Student: The target is Transcription regulator PadR N-terminal domain-containing protein: MSTRHILLGLLAGGPSHGYDLKRRHDDRFPQARPLAYGQVYTTLQRLVRDGLAEVDGTDSDGGPERTKYRATDEGARELAEWAGQIAPPAPFVANEIFAKVVVSILAGGDPDAYLRAQRAAHMARMRELTAVKTAPGADLATVLSADYALNHLDADLRWMTTTAARLTTLTAEVDSA

The starting minibinder is: RTWEEQLAERLGEKNFAALMDQLHTKFPEIADFGELSLEEMLAALGKQHGEKLAAKAQKHIDDFLAKYGQ

A model of the two together, with the target as the first chain:
């Protein structure tokens, strides 16, 4: 799962402090491991170095000073490219798929078009695996290995269908958070 | 307990958030020691990056806790 693109996507939804980005990431992606604080700030420093994010100033809000970051135009362009890329179908890819849906909503993209393309890629990979397991002479180890992958990809398809059907509600919740 | 957890217990959420933003901005080297206790982190920081840096980090934490600690 791409930490740099997820944090960049959260910044595209509005300027933010590093601590708040960790909290928002962990709240929105509960299937992923929580980010370490150091990982968040290291990623922010790299995004600023690369011109994808920048310091938006500091504020204190009645307390100690805190640095605020925002996505740049170049960052928004890289984010749009990443969010639209097909995730190669493999076991446990669902976390990245969900991240692309959320980031697409935050960046004003088209999550429904993305999900249609991702489902088509999943179905194509499932056809390949089915051909492998049904080939003449396929041994049991090959069949079981293909079935493991097919079971994961089939679960992803069901989840993507549910997610696509609920995009209006998800968009409203993501935009209001 | 990690040093982040130790500091979270001594501060309200708003002040803890600010300290985390400040420490990781001023002392990015501490990112390598997220699993350590506060005492262990400062010792490792001193050993790997110099005692001067560790002293500055310790002073920043001490000063922050003196001003904003519970």
């Amino acid at each position: 799962m791409s930490t740099r693109h997820i944090l960049l996507g959260l910044l595209a939804g509005g300027p933010s402090h590093g601590y708040d980005l960790k909290r928002r990431h962990d709240d929105r992606f509960p299937q992923a491991r929580p980010l370490a604080y150091g990982q968040v700030y290291t990623t922010l420093q790299r995004l600023v170095r690369d011109g994808l994010a920048e310091v938006d100033g500091t504020d204190s809000d009645g307390g100690p000073e805190r640095t605020k970051y925002r996505a740049t135009d170049e960052g928004a362009r890289e984010l749009a490219e990443w969010a639209g890329q097909i995730a190669p179908p493999a076991p446990f890819v669902a976390n990245e798929i969900f991240a692309k849906v959320v980031v697409s909503i935050l960046a004003g993209g088209d999550p429904d078009a993305y999900l249609r393309a991702q489902r088509a890629a999943h179905m194509a990979r499932m056809r390949e695996l089915t051909a492998v397991k049904t080939a003449p002479g396929a041994d049991l180890a090959t069949v079981l290995s293909a079935d493991y992958a097919l079971n994961h990809l089939d679960a992803d398809l069901r989840w993507m269908t549910t997610t696509a059907a609920r995009l209006t509600t998800l968009t409203a919740e993501v935009d209001s958070a | 307990r990690t040093w982040e957890e130790q500091l979270a217990e001594r501060l309200g959420e708003k002040n803890f958030a600010a300290l985390m933003d400040q420490l990781h901005t001023k002392f990015p080297e501490i990112a390598d020691f997220g699993e350590l206790s506060l005492e262990e982190m400062l010792a490792a920081l001193g050993k790997q990056h110099g005692e001067k840096l560790a002293a500055k980090a310790q002073k920043h934490i001490d000063d922050f806790l003196a001003k904003y600690g519970q």

Tutor: Every structure and binding outcome here comes from computation rather than experiment.

Student: Is asparagine in place of binder Asp21, with valine in place of Tyr68, harmful or helpful?

Tutor: Very harmful, the predictions suggest, and no reliable binding arrangement emerges. Asp21 hydrogen-bonds to the target's Tyr41 and Tyr19 backbone and forms a salt bridge with its Arg66, which neutral asparagine cannot do. Valine also shortens the side chain resting on target Pro64, so either change could be responsible.

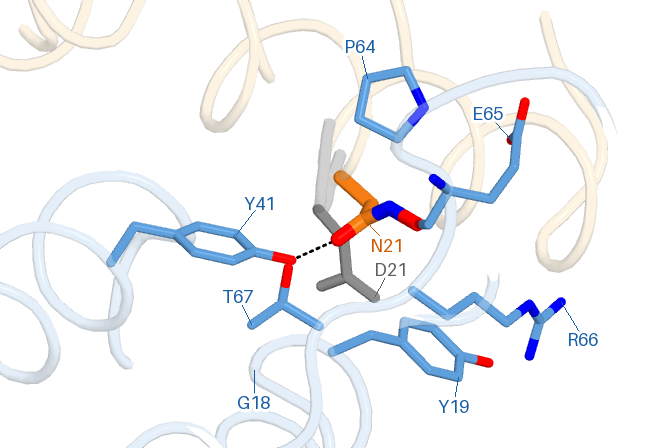
Asparagine (new, orange) replaces Asp21 (old, gray) near target Tyr19, Tyr41 and Arg66 (blue). The close-ups each come from a single predicted structure, whose polar contacts are dashed; the text counts only contacts that most of the models share.

Student: Should I worry about tyrosine in place of Asn15 and phenylalanine in place of His24?

Tutor: No, predicted binding improves, and this candidate becomes the parent sequence. Tyr15 lies against target Pro64, as asparagine did. Phe24 keeps histidine's contacts with target Tyr37, Tyr41 and Gln45 and adds Gly38. A nonpolar ring plausibly suits that aromatic patch, though the changes share the credit.

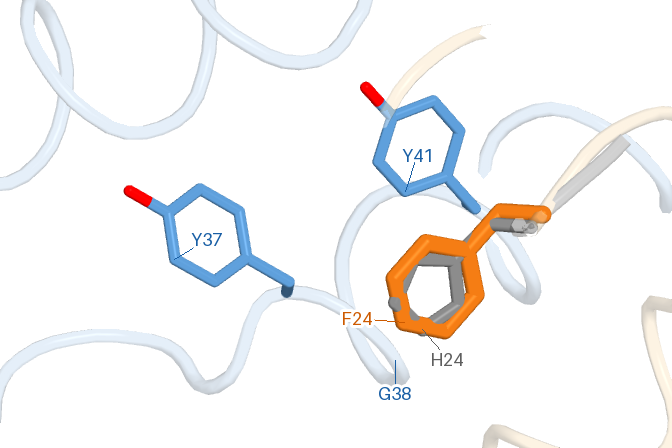
Phenylalanine replaces His24 beside target Tyr37, Gly38 and Tyr41.

Student: How would you categorise tyrosine in place of Lys14 with arginine in place of Phe64?

Tutor: Strongly affinity-reducing, by prediction. Tyr14 gains contacts along the target's Gly63 to Arg66 stretch, but the binder's new arginine loses phenylalanine's hold on target Pro64. The binder shifts, and its Met20 and Asp21 lose their contacts with target Tyr19. Added contacts may not repay a disturbed fit.

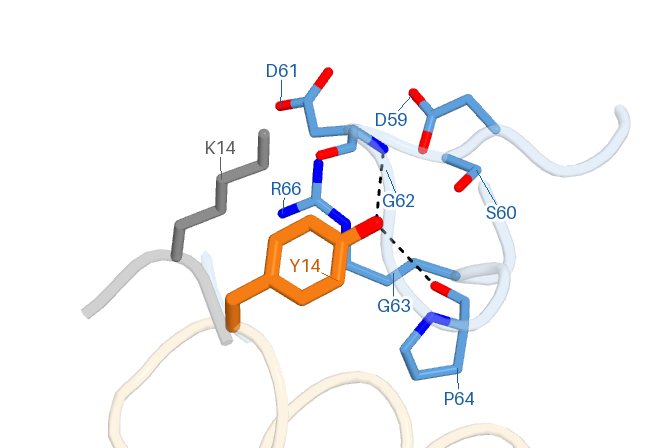
Tyrosine replaces Lys14 near target Asp61, Gly63, Pro64 and Arg66.

Student: Should phenylalanine in place of Tyr15 and leucine in place of Phe24 go into the design?

Tutor: No, modelled binding falls steeply. Phe15 still meets target Pro64, but Leu24 loses the contact with target Gly38 and the backbone hydrogen bond to Gln45. Leucine may fill this patch less well than a flat ring, although the missing hydroxyl at 15 could also matter.

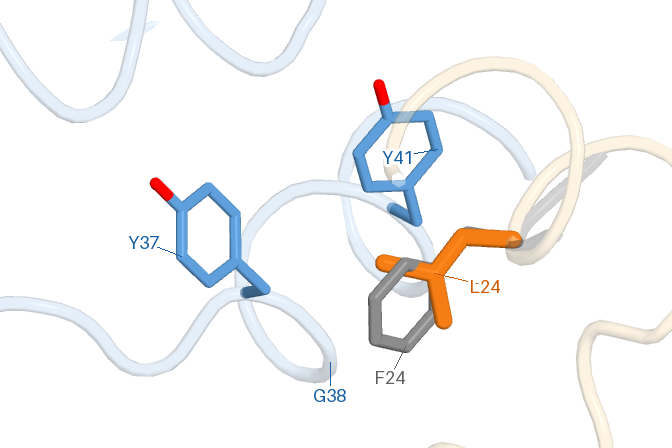
Leucine replaces Phe24 beside target Tyr37, Gly38 and Tyr41.

Student: How does methionine in place of Glu4, with aspartate in place of Thr25, compare with the parent sequence?

Tutor: It is predicted to fall far short, with no dependable placement on the target. Glu4 rested on target Tyr37, while Thr25 only grazed target Thr67 and Tyr69. A charge at 25 may be costly to bury there, but that is conjecture.

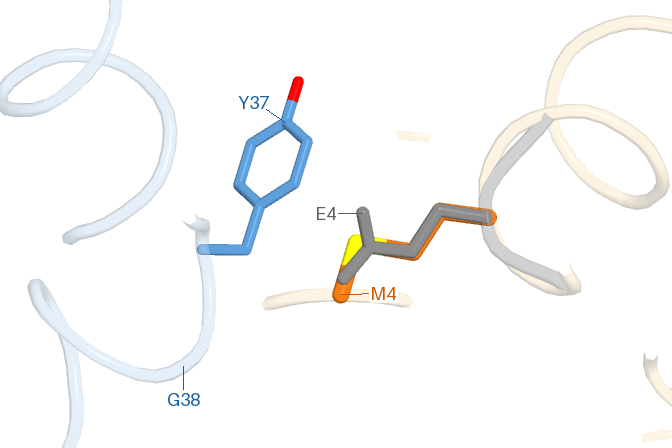
Methionine replaces Glu4 near target Tyr37 and Gly38, overlaid on the earlier design's pose.

Student: Do valine in place of Asp21 and isoleucine in place of Phe64 strengthen or weaken binding?

Tutor: They are predicted to weaken it greatly, leaving the binder's position uncertain. Valine's side chain can neither hydrogen-bond to target Tyr41 nor pair with Arg66, and isoleucine removes a ring from target Pro64.

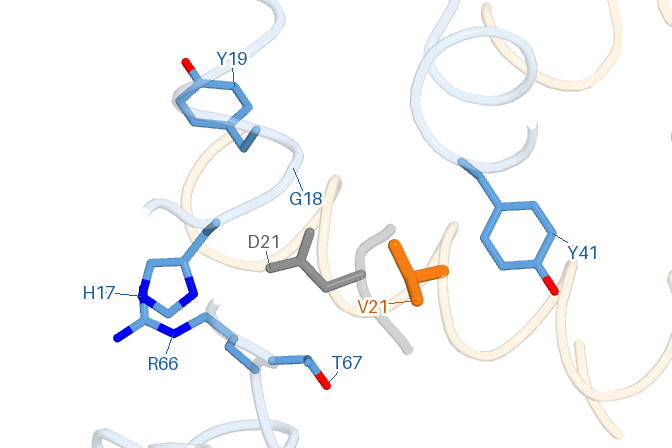
Valine replaces Asp21 near target Tyr19, Tyr41 and Arg66.

Student: Is arginine in place of Ala18, with phenylalanine in place of Asp21, helpful or harmful?

Tutor: Severely harmful in the model, which finds no convincing complex. Ala18 tucks against target Pro64 and Arg66, where arginine would bring bulk and like charge. Phenylalanine meanwhile removes Arg66's acidic partner.

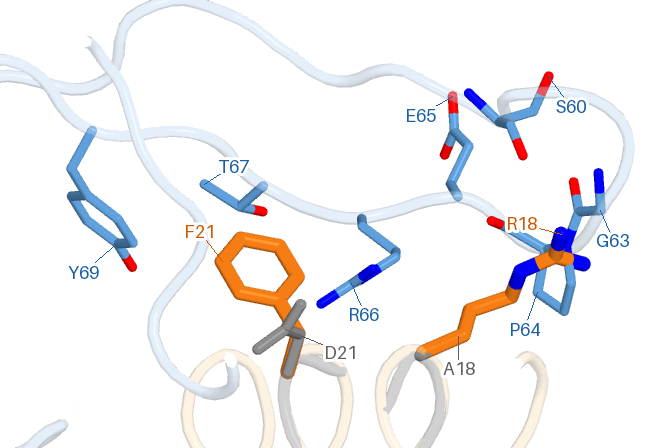
Arginine and phenylalanine replace Ala18 and Asp21 near target Pro64 and Arg66, overlaid on the earlier design's pose.

Student: Is serine in place of Ala17, with leucine in place of Phe24, cause for concern?

Tutor: Yes, binding is predicted to worsen sharply, with no trustworthy fit. Ala17 sits against target Tyr19, and serine is more polar and less favorable in a helix. Leucine again removes the ring from target Tyr37 and Tyr41, so serine's own effect is unclear.

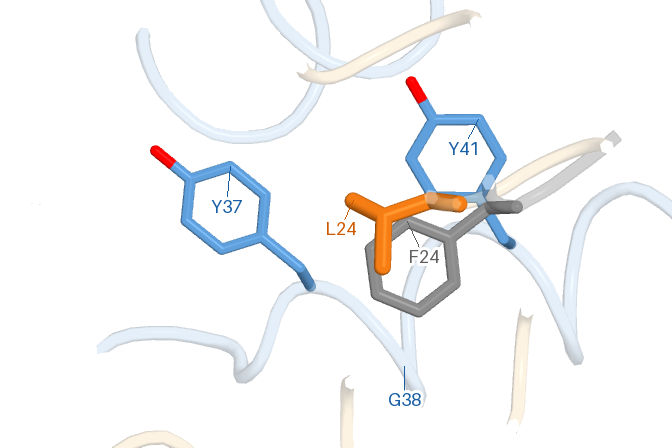
Leucine replaces Phe24 near target Tyr37, Gly38 and Tyr41.

Student: Which category fits tyrosine in place of Asp21 with leucine in place of Ala31?

Tutor: Heavily affinity-reducing, as computed, and the binding geometry is unresolved. Tyrosine can hydrogen-bond, but it is bulky and lacks aspartate's charge. Ala31, in a binder loop, touches target Gly38, where leucine may not fit.

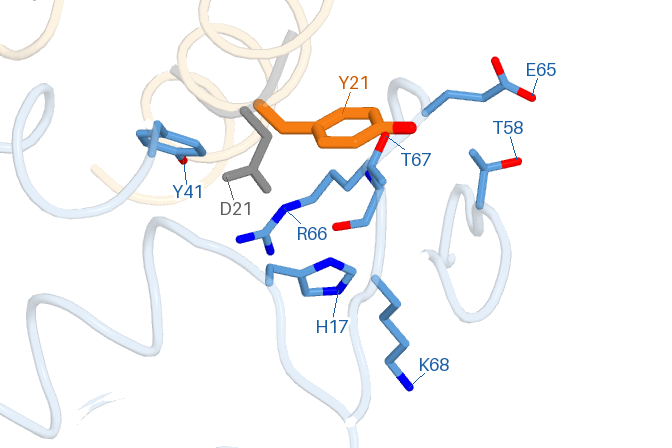
Tyrosine replaces Asp21 near target Tyr41, Arg66 and Thr67, overlaid on the earlier design's pose.

Student: Should we adopt valine in place of Glu13 and tyrosine in place of Phe16?

Tutor: No, they are expected to undermine binding badly. Both original residues lean on target Tyr19. Val13 hardly reaches it, Tyr16 keeps only target Tyr37, and binder Met20 and Asp21 lose their Tyr19 contacts too. The fit around that tyrosine seems easily upset.

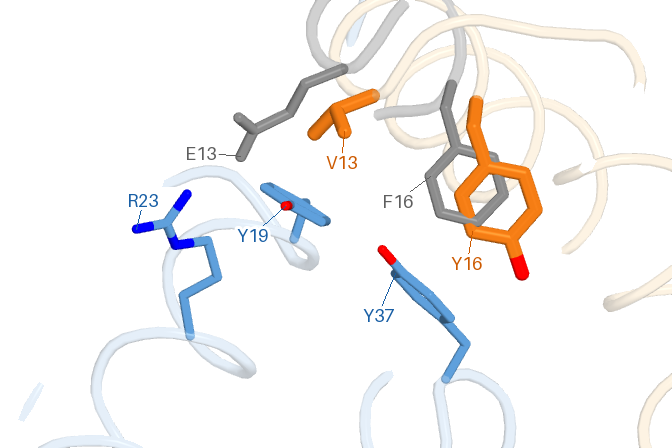
Valine and tyrosine replace Glu13 and Phe16 near target Tyr19, Arg23 and Tyr37.

Student: How does isoleucine in place of Thr25, with methionine in place of Leu38, measure up?

Tutor: It outperforms the parent sequence in predicted binding and takes its place. Ile25 settles against target Thr67, which threonine only brushed, so a larger nonpolar side chain may fill that space better. Binder position 38 makes no lasting target contact either way, and its contribution is unknown.

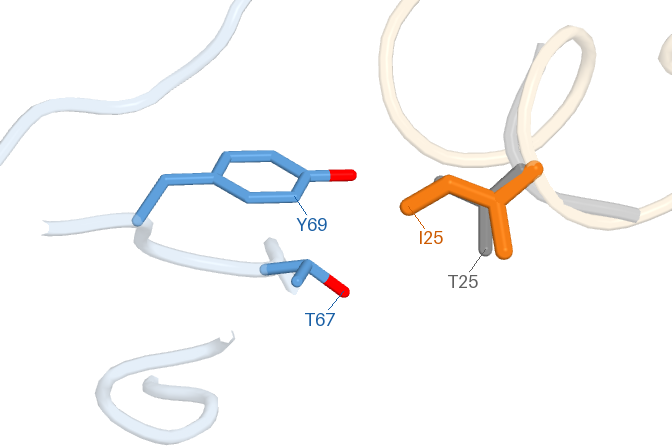
Isoleucine replaces Thr25 beside target Thr67 and Tyr69.

Student: Do leucine in place of Glu13 and histidine in place of Tyr68 strengthen or weaken binding?

Tutor: The prediction is a large weakening. Leu13 still touches target Tyr19 but loses the salt bridge that glutamate makes with target Arg23 in the parent sequence. His68 stays on target Pro64, while binder Met20 leaves Tyr19. The lost charge is a plausible cause, though not an isolated one.

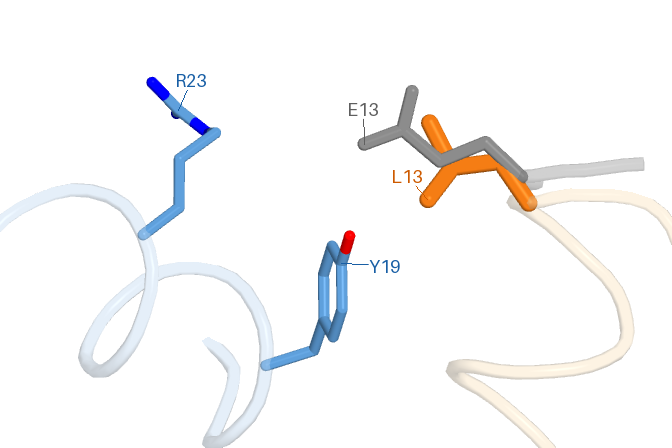
Leucine replaces Glu13 near target Tyr19 and Arg23.

Student: Is tyrosine in place of Asp21, with leucine in place of Phe24, harmful or helpful?

Tutor: Very harmful, apparently, as no credible complex is predicted. Both the salt bridge to target Arg66 and the ring against target Tyr37 and Tyr41 are removed. Every candidate with either change fares poorly, though always with a second change present.

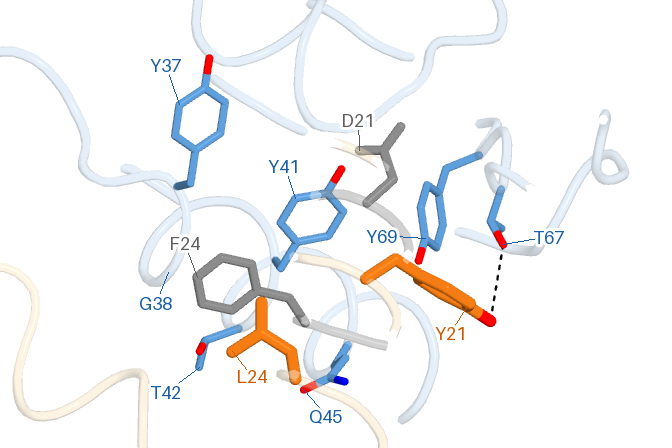
Tyrosine and leucine replace Asp21 and Phe24 near target Tyr37, Tyr41 and Thr67.

Student: Should I worry about methionine in place of Phe33 and threonine in place of Ser37?

Tutor: No, computed binding improves, making this the new parent sequence. Both positions lie in a binder loop and have no consistent contact with the target before or after, so the contacts don't explain the gain.

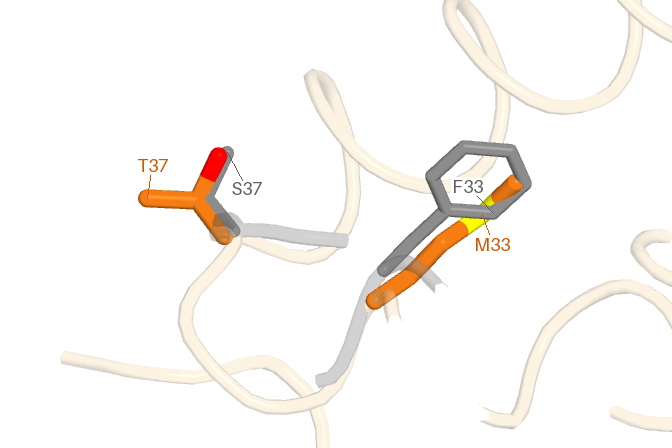
Methionine and threonine replace Phe33 and Ser37, with no target residue close enough to show.

Student: How would you classify threonine in place of Ile25 with tyrosine in place of Phe64?

Tutor: Affinity-reducing in the predictions, plainly but not drastically. Thr25 again only skims target Thr67 and Tyr69, while binder Tyr64 stays on target Pro64. That fits a preference for isoleucine at 25, though tyrosine's added hydroxyl could contribute.

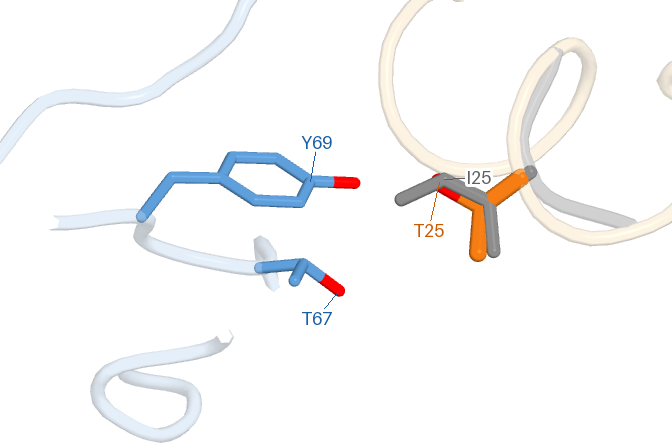
Threonine replaces Ile25 beside target Thr67 and Tyr69.

Student: Which design is best overall?

Tutor: The one carrying Tyr15, Phe24, Ile25, Met33, Thr37 and Met38. It is predicted to bind far better than the start, with a confidently modelled interface: RTWEEQLAERLGEKYFAALMDQLFIKFPEIADMGELTMEEMLAALGKQHGEKLAAKAQKHIDDFLAKYGQ

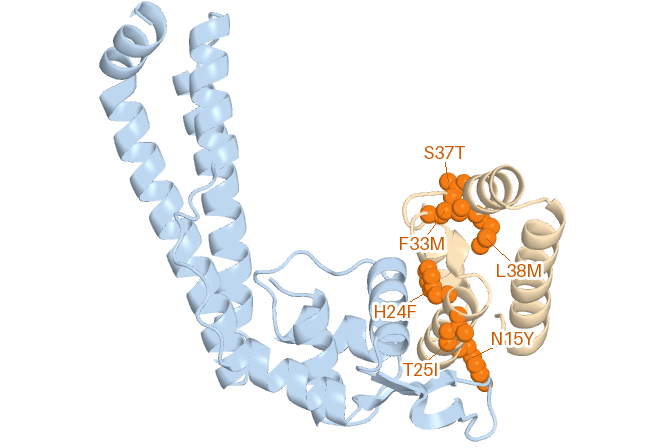
The final complex shows the target in pale blue, the binder in pale orange and the changed side chains as orange spheres.

Student: What does this target want from a binder?

Tutor: The predictions favor an interface carried mainly by the binder's second helix, with acidic side chains at 21, for target Arg66 and Tyr41, and at 13, for target Arg23. They favor phenylalanine at 16 and 24 against the target's Tyr19, Tyr37 and Tyr41, isoleucine at 25 against its Thr67, and aromatic rings at 15, 64 and 68 around its Pro64. Small alanines remain at 17, 18 and 31.

They disfavor removing either acid, trading the ring at 24 for leucine, loosening the fit around target Tyr19, or putting charge at 25 or 64. Since every change comes paired with another, each single-position preference remains an inference.